# A nanobody against a mycobacterial cupin

An arginine projected from a helix of the target, a cupin from Mycobacterium, with a glutamate one turn before it and a methionine one turn after. That helix and a neighbouring strand formed the site for a 121-residue nanobody.

Target sequence: MKYQPLYSRVTDTPDGVALNFAQLEIKAAPDHEDALQFLSKSTEPFRVCELPGLSAEQQTELARSLIMAGFLVRLPVGPGSEPDT

Starting binder: QVQLVESGGGLVQAGGSLRLSCAASGYTSDIDYMGWFRQAPGKEREGVAAMNLNDPLMLYADSVKGRFTISRDKGKNTVYLQMDSLKPEDTATYYCAADTRDNDGYEFDQWGQGTQVTVSS

Every structure and binding outcome here was computed by a model, not measured. Numbering is sequential along each chain and follows no antibody scheme.

Initially, the binder's CDR2 and adjoining framework paired with the backbone of target Q23, E25 and K27, while all three CDRs met the helix bearing target E61, R64, S65 and M68. Each step made substitutions in the incumbent, the best design up to that point.

## The strand edge

Step 1 made D32->A/M58->Y/L59->I. Binder D32 had formed a salt bridge with target R64, M58 had paired with target K27, and L59 had touched target I26, M68, A69 and L72. Due to these substitutions, the predicted interaction was reinforced, and the variant became the incumbent. Binder I59 settled against target L24, I26 and A69, Y58 kept the backbone pairing, and D99 took over the salt bridge. A better fit of branched isoleucine between strand and helix may have contributed.

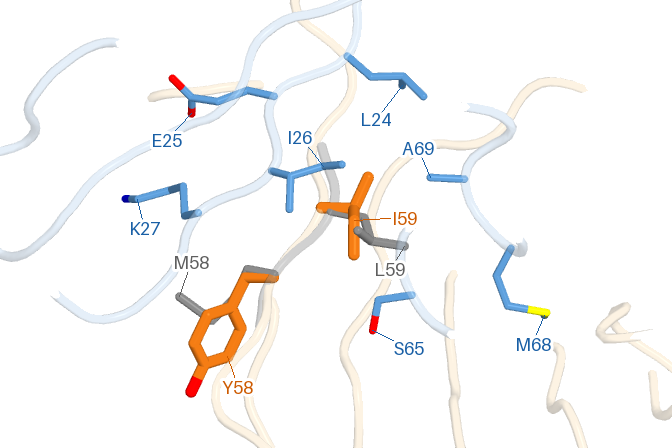
L59->I and M58->Y are shown near target I26, K27 and A69, with old side chains gray, new ones orange and target residues blue. In every panel, a dashed line is a polar contact in that particular model; a bond that most other predictions lack is treated as absent in the text.

Step 2 tried L57->I/Y58->E, where leucine had touched target A28, L62 and S65 and tyrosine had paired with target K27. The computed verdict was a roughly equivalent binder, so the incumbent stayed. Isoleucine lost target A28, while binder P56 gained a backbone bond to target A29. Glutamate kept the pairing, which needed only main-chain atoms.

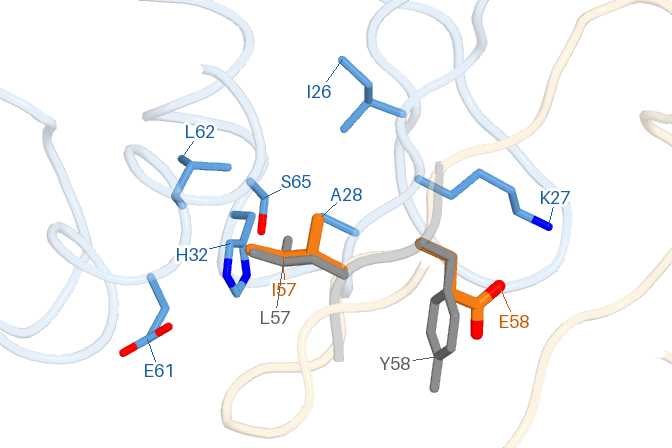
L57->I and Y58->E appear beside target K27, A28, L62 and S65.

## The face of the helix

Step 3 introduced Y33->L/R101->Y. Binder Y33 had rested on target S65 and M68, and R101 had sat near the like charge of target R64. Given this pair, the variant was expected to far surpass the incumbent in binding, and replaced it. Leucine added contact with target R64, and the new tyrosine lay against target E61 and R64, hydrogen-bonding to the glutamate. Either that polar link or the slimmer residue at 33 could have driven the gain.

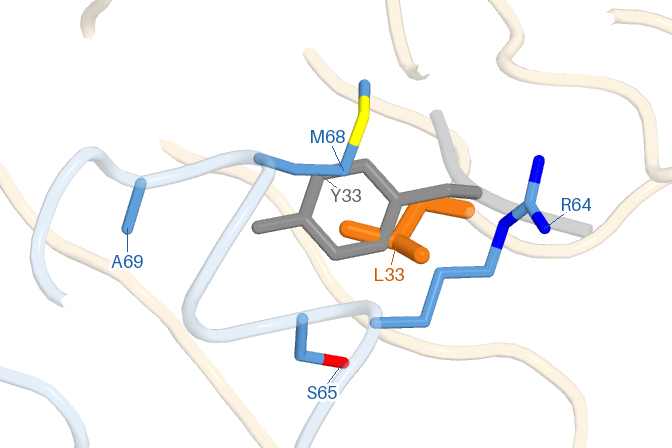
Y33->L is shown against target R64, S65 and M68.

Step 4 made L33->N/D99->E/E107->D. Binder L33 had touched target R64, S65 and M68, D99 had bridged to target R64, and E107 had grazed target M68. Predicted binding afterwards was on par with that of the incumbent, which was retained. Asparagine hydrogen-bonded to target S65 and glutamate preserved the salt bridge, apparently adequate replacements, while binder D107 made no lasting contact.

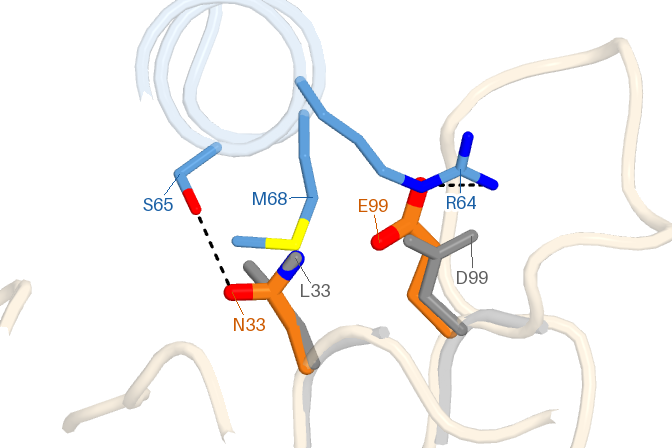
L33->N and D99->E appear with target R64, S65 and M68.

## Where CDR2 and CDR3 met the helix

Step 5 tried D55->R/I59->Y/D99->Y. Binder D55 had hydrogen-bonded to target H32, I59 had touched target I26 and A69, and D99 had bridged to target R64. Carrying these substitutions, the binder was predicted to bind far worse than the incumbent. It could not be placed reliably, so crowding and lost negative charge were only possible causes.

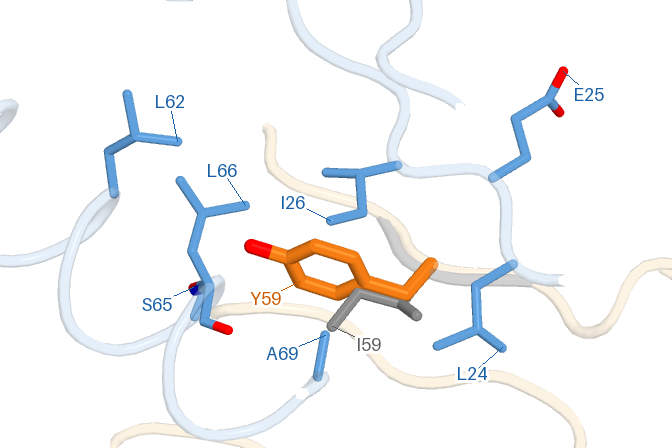
I59->Y is overlaid on the earlier design's pose near target I26, S65 and A69.

Step 6 introduced N52->T/D55->H/D99->Q. Binder N52 had hydrogen-bonded to target S65 and to both backbone and side chain of target E61, while the aspartates had held target H32 and R64. The model suggested that affinity ended far lower than before. Threonine scarcely reached the helix, histidine turned to target E57 and Q58, and glutamine offered target R64 only a hydrogen bond. The polar network had probably weakened at several points.

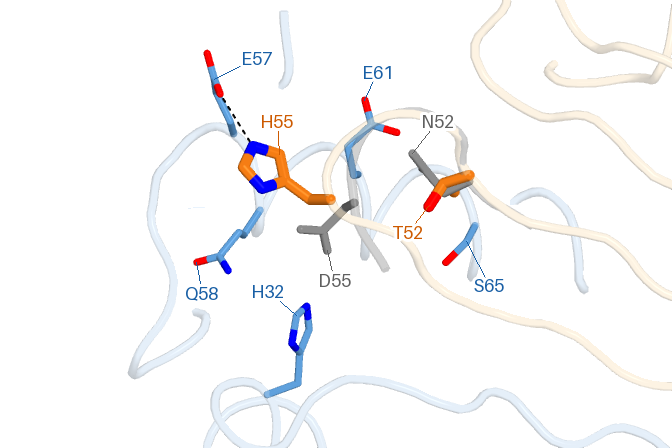
D55->H and N52->T are shown with target H32, E57, Q58, E61 and S65.

Step 7 made N52->H/P56->L/Y58->M. Asparagine had bonded to target E61 and S65, proline had touched target A29 and H32, and tyrosine had paired with target K27. Due to these changes, the modelled interaction was severely undermined. No dependable pose emerged to explain it, though larger residues at 52 or 56 may have fitted poorly.

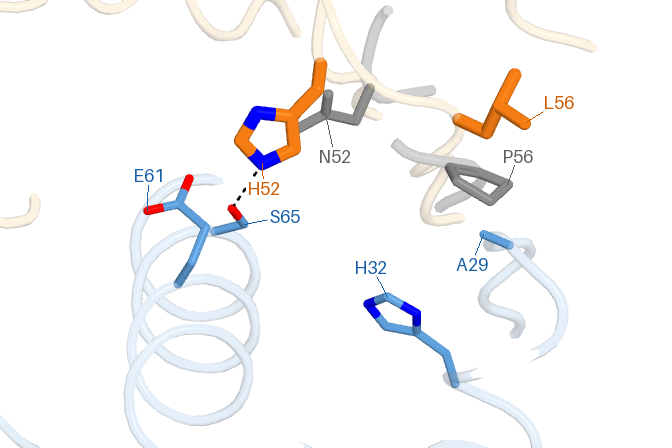
N52->H and P56->L appear near target A29, H32, E61 and S65.

Step 8 tried L33->F/N52->T/D99->N, at residues that together had engaged target E61, R64, S65 and M68. The predicted verdict was a greatly impaired binder. Phenylalanine lost target R64, threonine again missed the hydrogen bonds, and binder N99 traded the salt bridge for a hydrogen bond. The resemblance to step 6 pointed to positions 52 and 99.

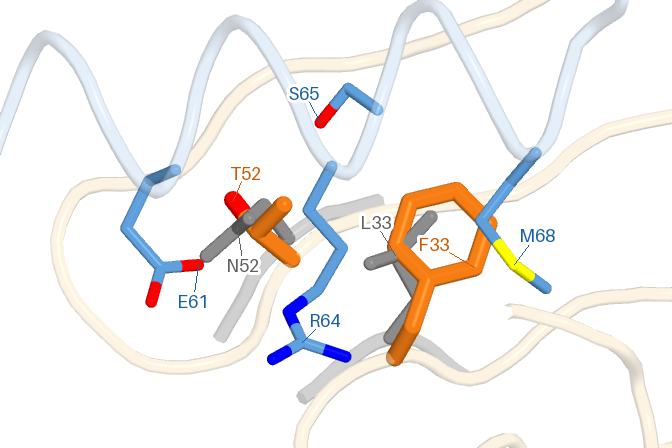
L33->F and N52->T are shown beside target E61, R64, S65 and M68.

Step 9 introduced A32->Q/N52->R/I59->M. Alanine had touched target R64, asparagine target E61 and S65, and isoleucine target I26 and A69. Given these substitutions, the variant was expected to fall far short of the incumbent in binding. Its placement was uncertain, but arginine was plausibly too long for the asparagine's space.

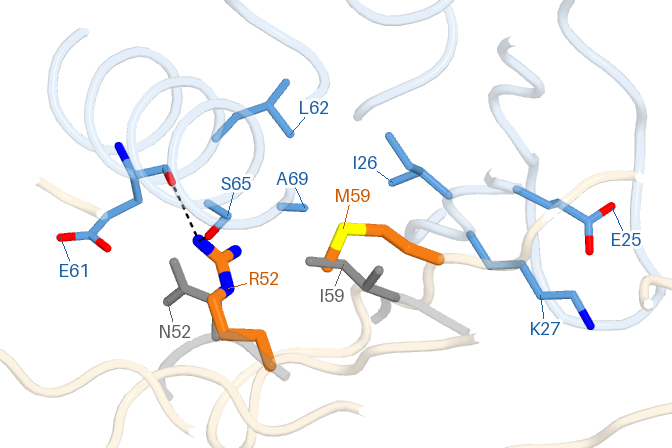
I59->M and N52->R appear with target I26, E61, S65 and A69.

Step 10 made N52->R/D99->F/Y106->A. Binder N52 and D99 had bonded to the target helix, and Y106 had lain against target R64, I67 and R74. Computed binding afterwards was far worse than the incumbent's. With no trustworthy pose, the loss could not be apportioned, although a positive charge near target E61 evidently brought no rescue.

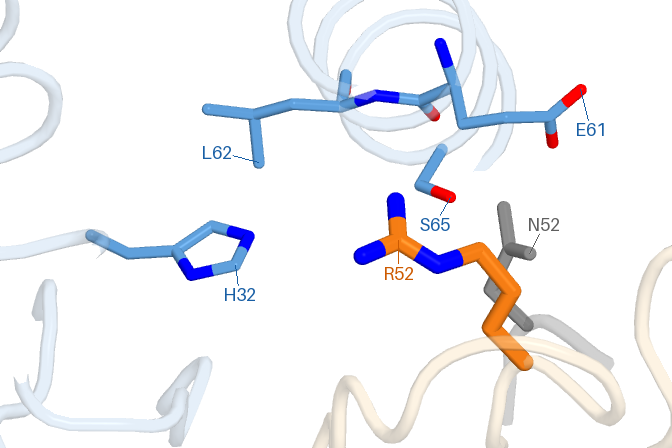
N52->R is shown among target H32, E61, L62 and S65.

Step 11 tried L33->F/Y101->R. Leucine had touched target R64, S65 and M68, and tyrosine had hydrogen-bonded to target E61. Carrying this pair, the binder was modelled to bind worse than the incumbent. Phenylalanine lost target R64, and binder R101 found no stable partner. Either the bulky ring or the missing link to target E61 could have been responsible.

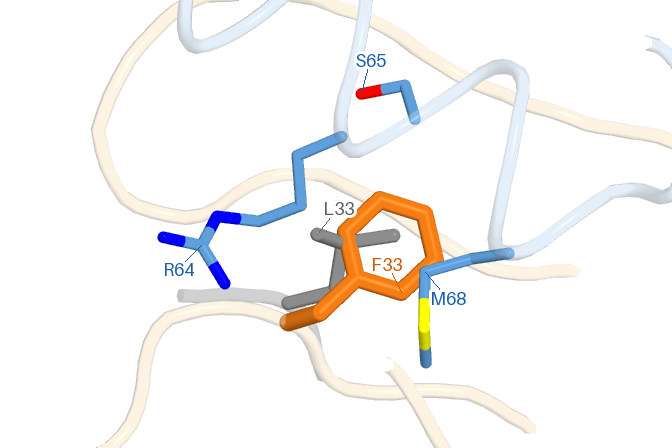
L33->F appears against target R64, S65 and M68.

Step 12 introduced N52->K/Y101->L/D104->E. Binder N52 and Y101 had both bonded to target E61, and D104 had made a backbone hydrogen bond with target R74. The model suggested a much lower affinity than before. It gave no reliable arrangement, but removing both of those partners of target E61 was a plausible cause.

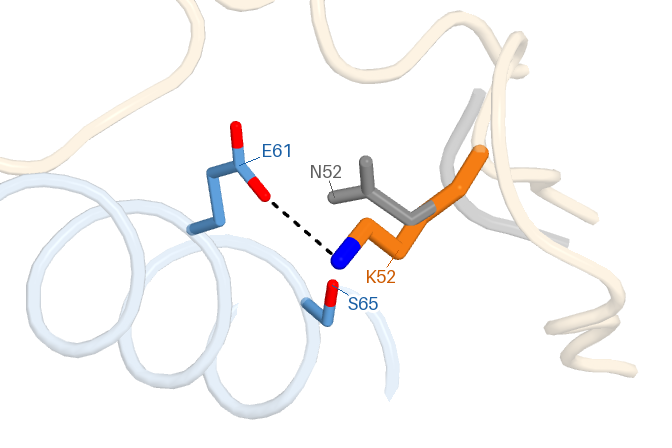
N52->K is shown beside target E61 and S65.

## The rim and the packing within it

Step 13 made P56->G/Y106->D. Proline had touched target A29 and H32, and tyrosine target R64, I67 and R74. These substitutions left the predicted interaction essentially undisturbed, and the incumbent stayed. Both new residues only brushed the target, but binder N103 and G105 gained backbone bonds to target R64 and R74, and binder K65 bridged to target E25, perhaps compensating.

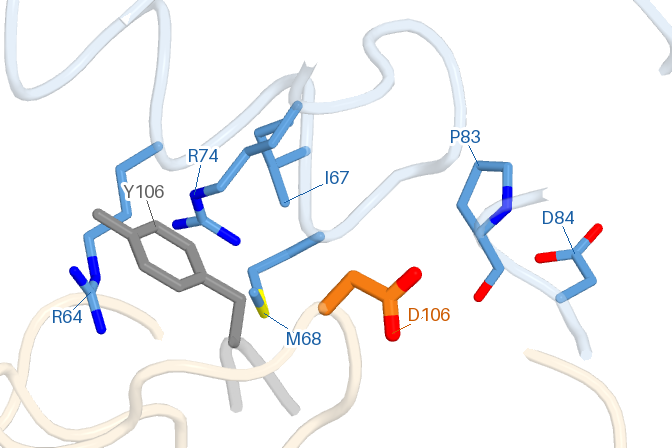
Y106->D appears near target R64, I67, M68 and R74.

Step 14 tried L33->V/I59->L/Y106->D. Binder L33 and Y106 had lain on the target helix, and I59 against target I26 and A69. The computed verdict was a severely impaired binder. Valine only grazed target S65, whereas leucine kept the isoleucine's partners and aspartate bridged to target R74. Since step 13 had tolerated that aspartate, suspicion fell on the shorter residue at 33 or the altered branching at 59.

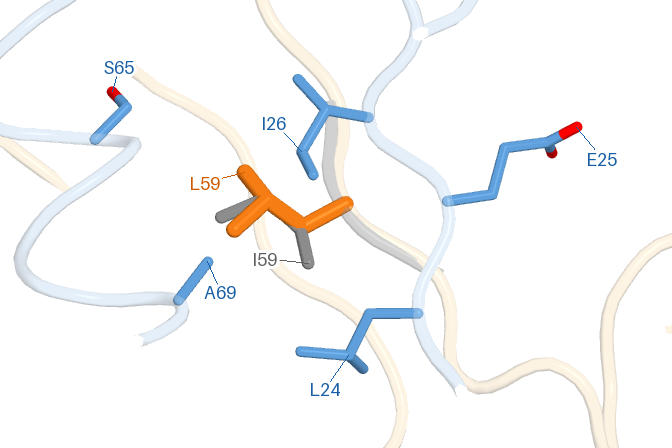
I59->L is shown with target L24, I26, S65 and A69.

Step 15 introduced D55->Y/Y58->E/D99->E, whose old residues had bonded to target H32, K27 and R64, respectively. Given these changes, the variant was expected to bind far less well than the incumbent. Those bonds survived and the new tyrosine spread over target Q58, E61 and L62, but binder N52 lost its bond to the backbone of target E61. Both glutamates had been tolerated earlier, so bulk at 55 probably disturbed the asparagine.

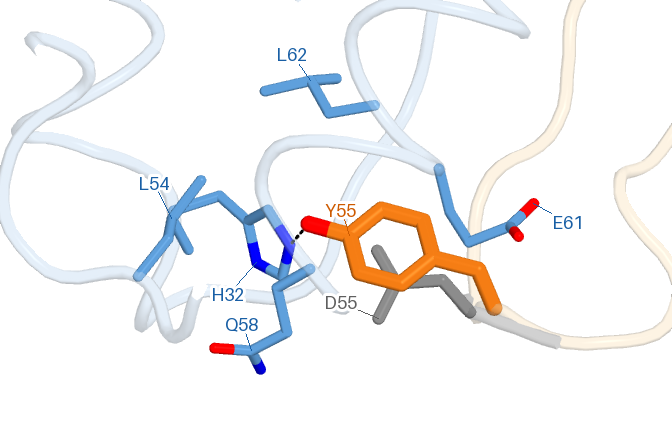
D55->Y appears among target H32, Q58, E61 and L62.

Step 16 made L33->V/Y101->W. Leucine had touched target R64, S65 and M68, and tyrosine had bonded to target E61. Predicted binding afterwards was far poorer than the incumbent's. Valine lost target S65, and tryptophan covered target E61 and R64 without the hydrogen bond. Either loss may have mattered.

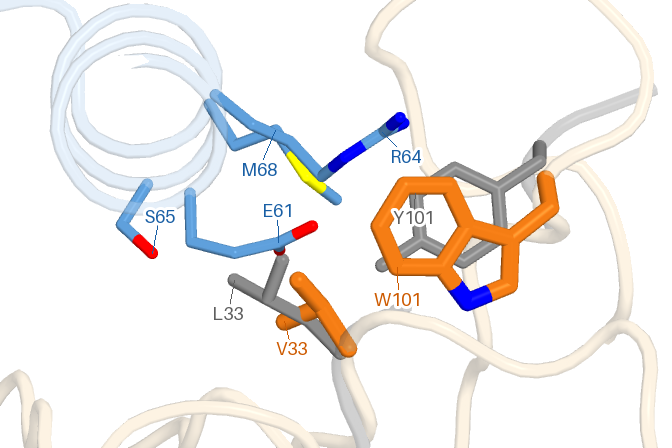
L33->V and Y101->W are shown against target E61, R64, S65 and M68.

Step 17 tried Y58->S/Y106->E/F108->W. Binder Y58 had rested on target K27, Y106 on target R64, I67 and R74, and F108 on target M68. Carrying these substitutions, the binder was predicted to bind worse than the incumbent. Serine kept only the backbone pairing, glutamate made no lasting contact, and tryptophan remained on target M68. Reduced packing was a possible explanation.

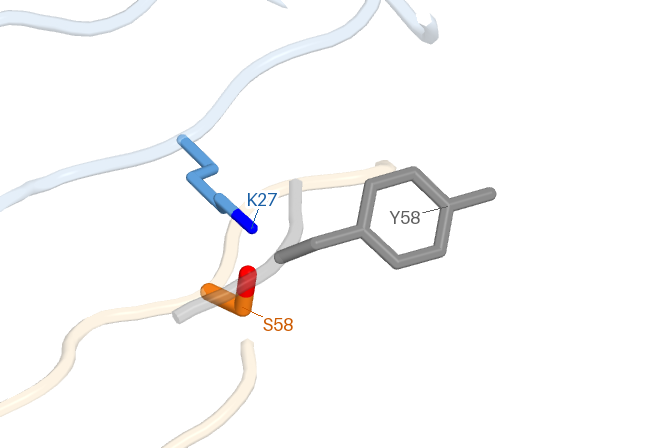
Y58->S appears beside target K27.

Step 18 introduced P56->L/D99->G. Proline had touched target A29 and H32, and aspartate had bridged to target R64 and touched target M68. The model suggested that this left affinity far lower. No credible pose showed why, though the loss matched the other variants lacking an acid at 99.

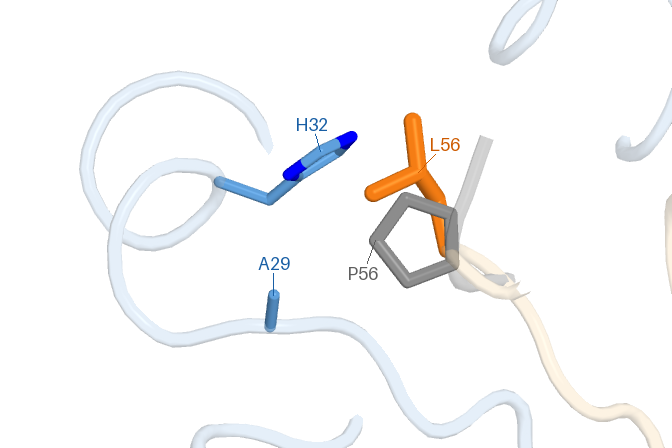
P56->L is shown near target A29 and H32.

Step 19 made L57->I/Y101->R/F108->Y. Leucine had touched target A28 and L62, tyrosine target E61 and R64, and phenylalanine target M68. Due to these substitutions, the predicted interaction was reinforced, and the variant became the incumbent. Binder I57 met target L62 and S65, Y108 stayed on target M68, and P56 gained a backbone bond to target A29. Unlike in step 11, binder R101 formed a salt bridge with target E61, despite the nearby like charge of target R64. Its value therefore seemed to depend on the surrounding residues.

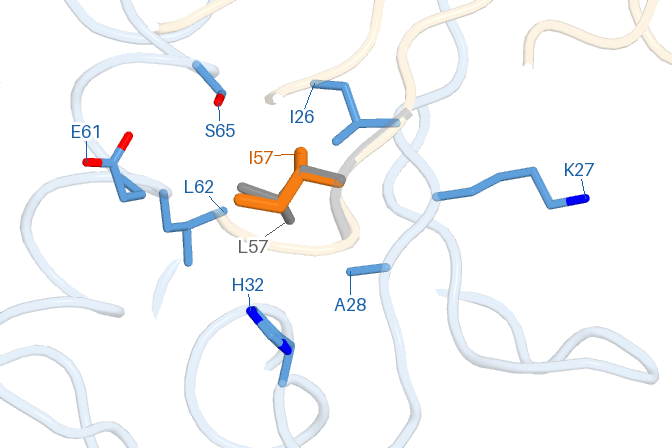
L57->I appears with target A28, L62 and S65.

## What the target wanted

The best design came from step 19 and also inherited substitutions from steps 1 and 3. It differed from the start by D32->A/Y33->L/L57->I/M58->Y/L59->I/F108->Y, with position 101 back at arginine. It was predicted to bind far better than the start, with moderate confidence in the interface.

Final binder: QVQLVESGGGLVQAGGSLRLSCAASGYTSDIALMGWFRQAPGKEREGVAAMNLNDPIYIYADSVKGRFTISRDKGKNTVYLQMDSLKPEDTATYYCAADTRDNDGYEYDQWGQGTQVTVSS

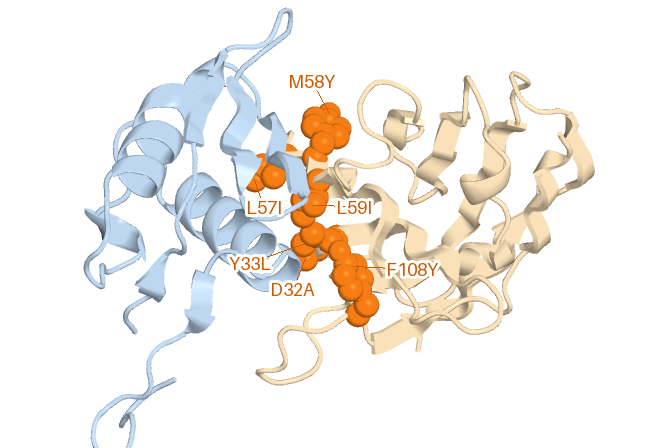
The final complex is shown with the target pale blue, the binder pale orange and side chains that differ from the start as orange spheres.

The predictions favored compact polar residues facing the helix: binder N52 for target E61 and S65, D55 for target H32, and an acid at 99 for target R64. Every variant abandoning one of these fared far worse, although always alongside other substitutions. Binder position 101 did best as tyrosine or arginine when it bonded to target E61.

For packing, they favored leucine at binder position 33, isoleucine at 59, either of the two at 57, and phenylalanine or tyrosine at 108 over target M68. Binder positions 58, 60 and 62 held the target strand through their backbones, which probably explained the latitude at 58. The predictions argued against replacing binder N52, removing the charge at 99, putting bulky residues at 55, or placing valine or an aromatic ring at 33.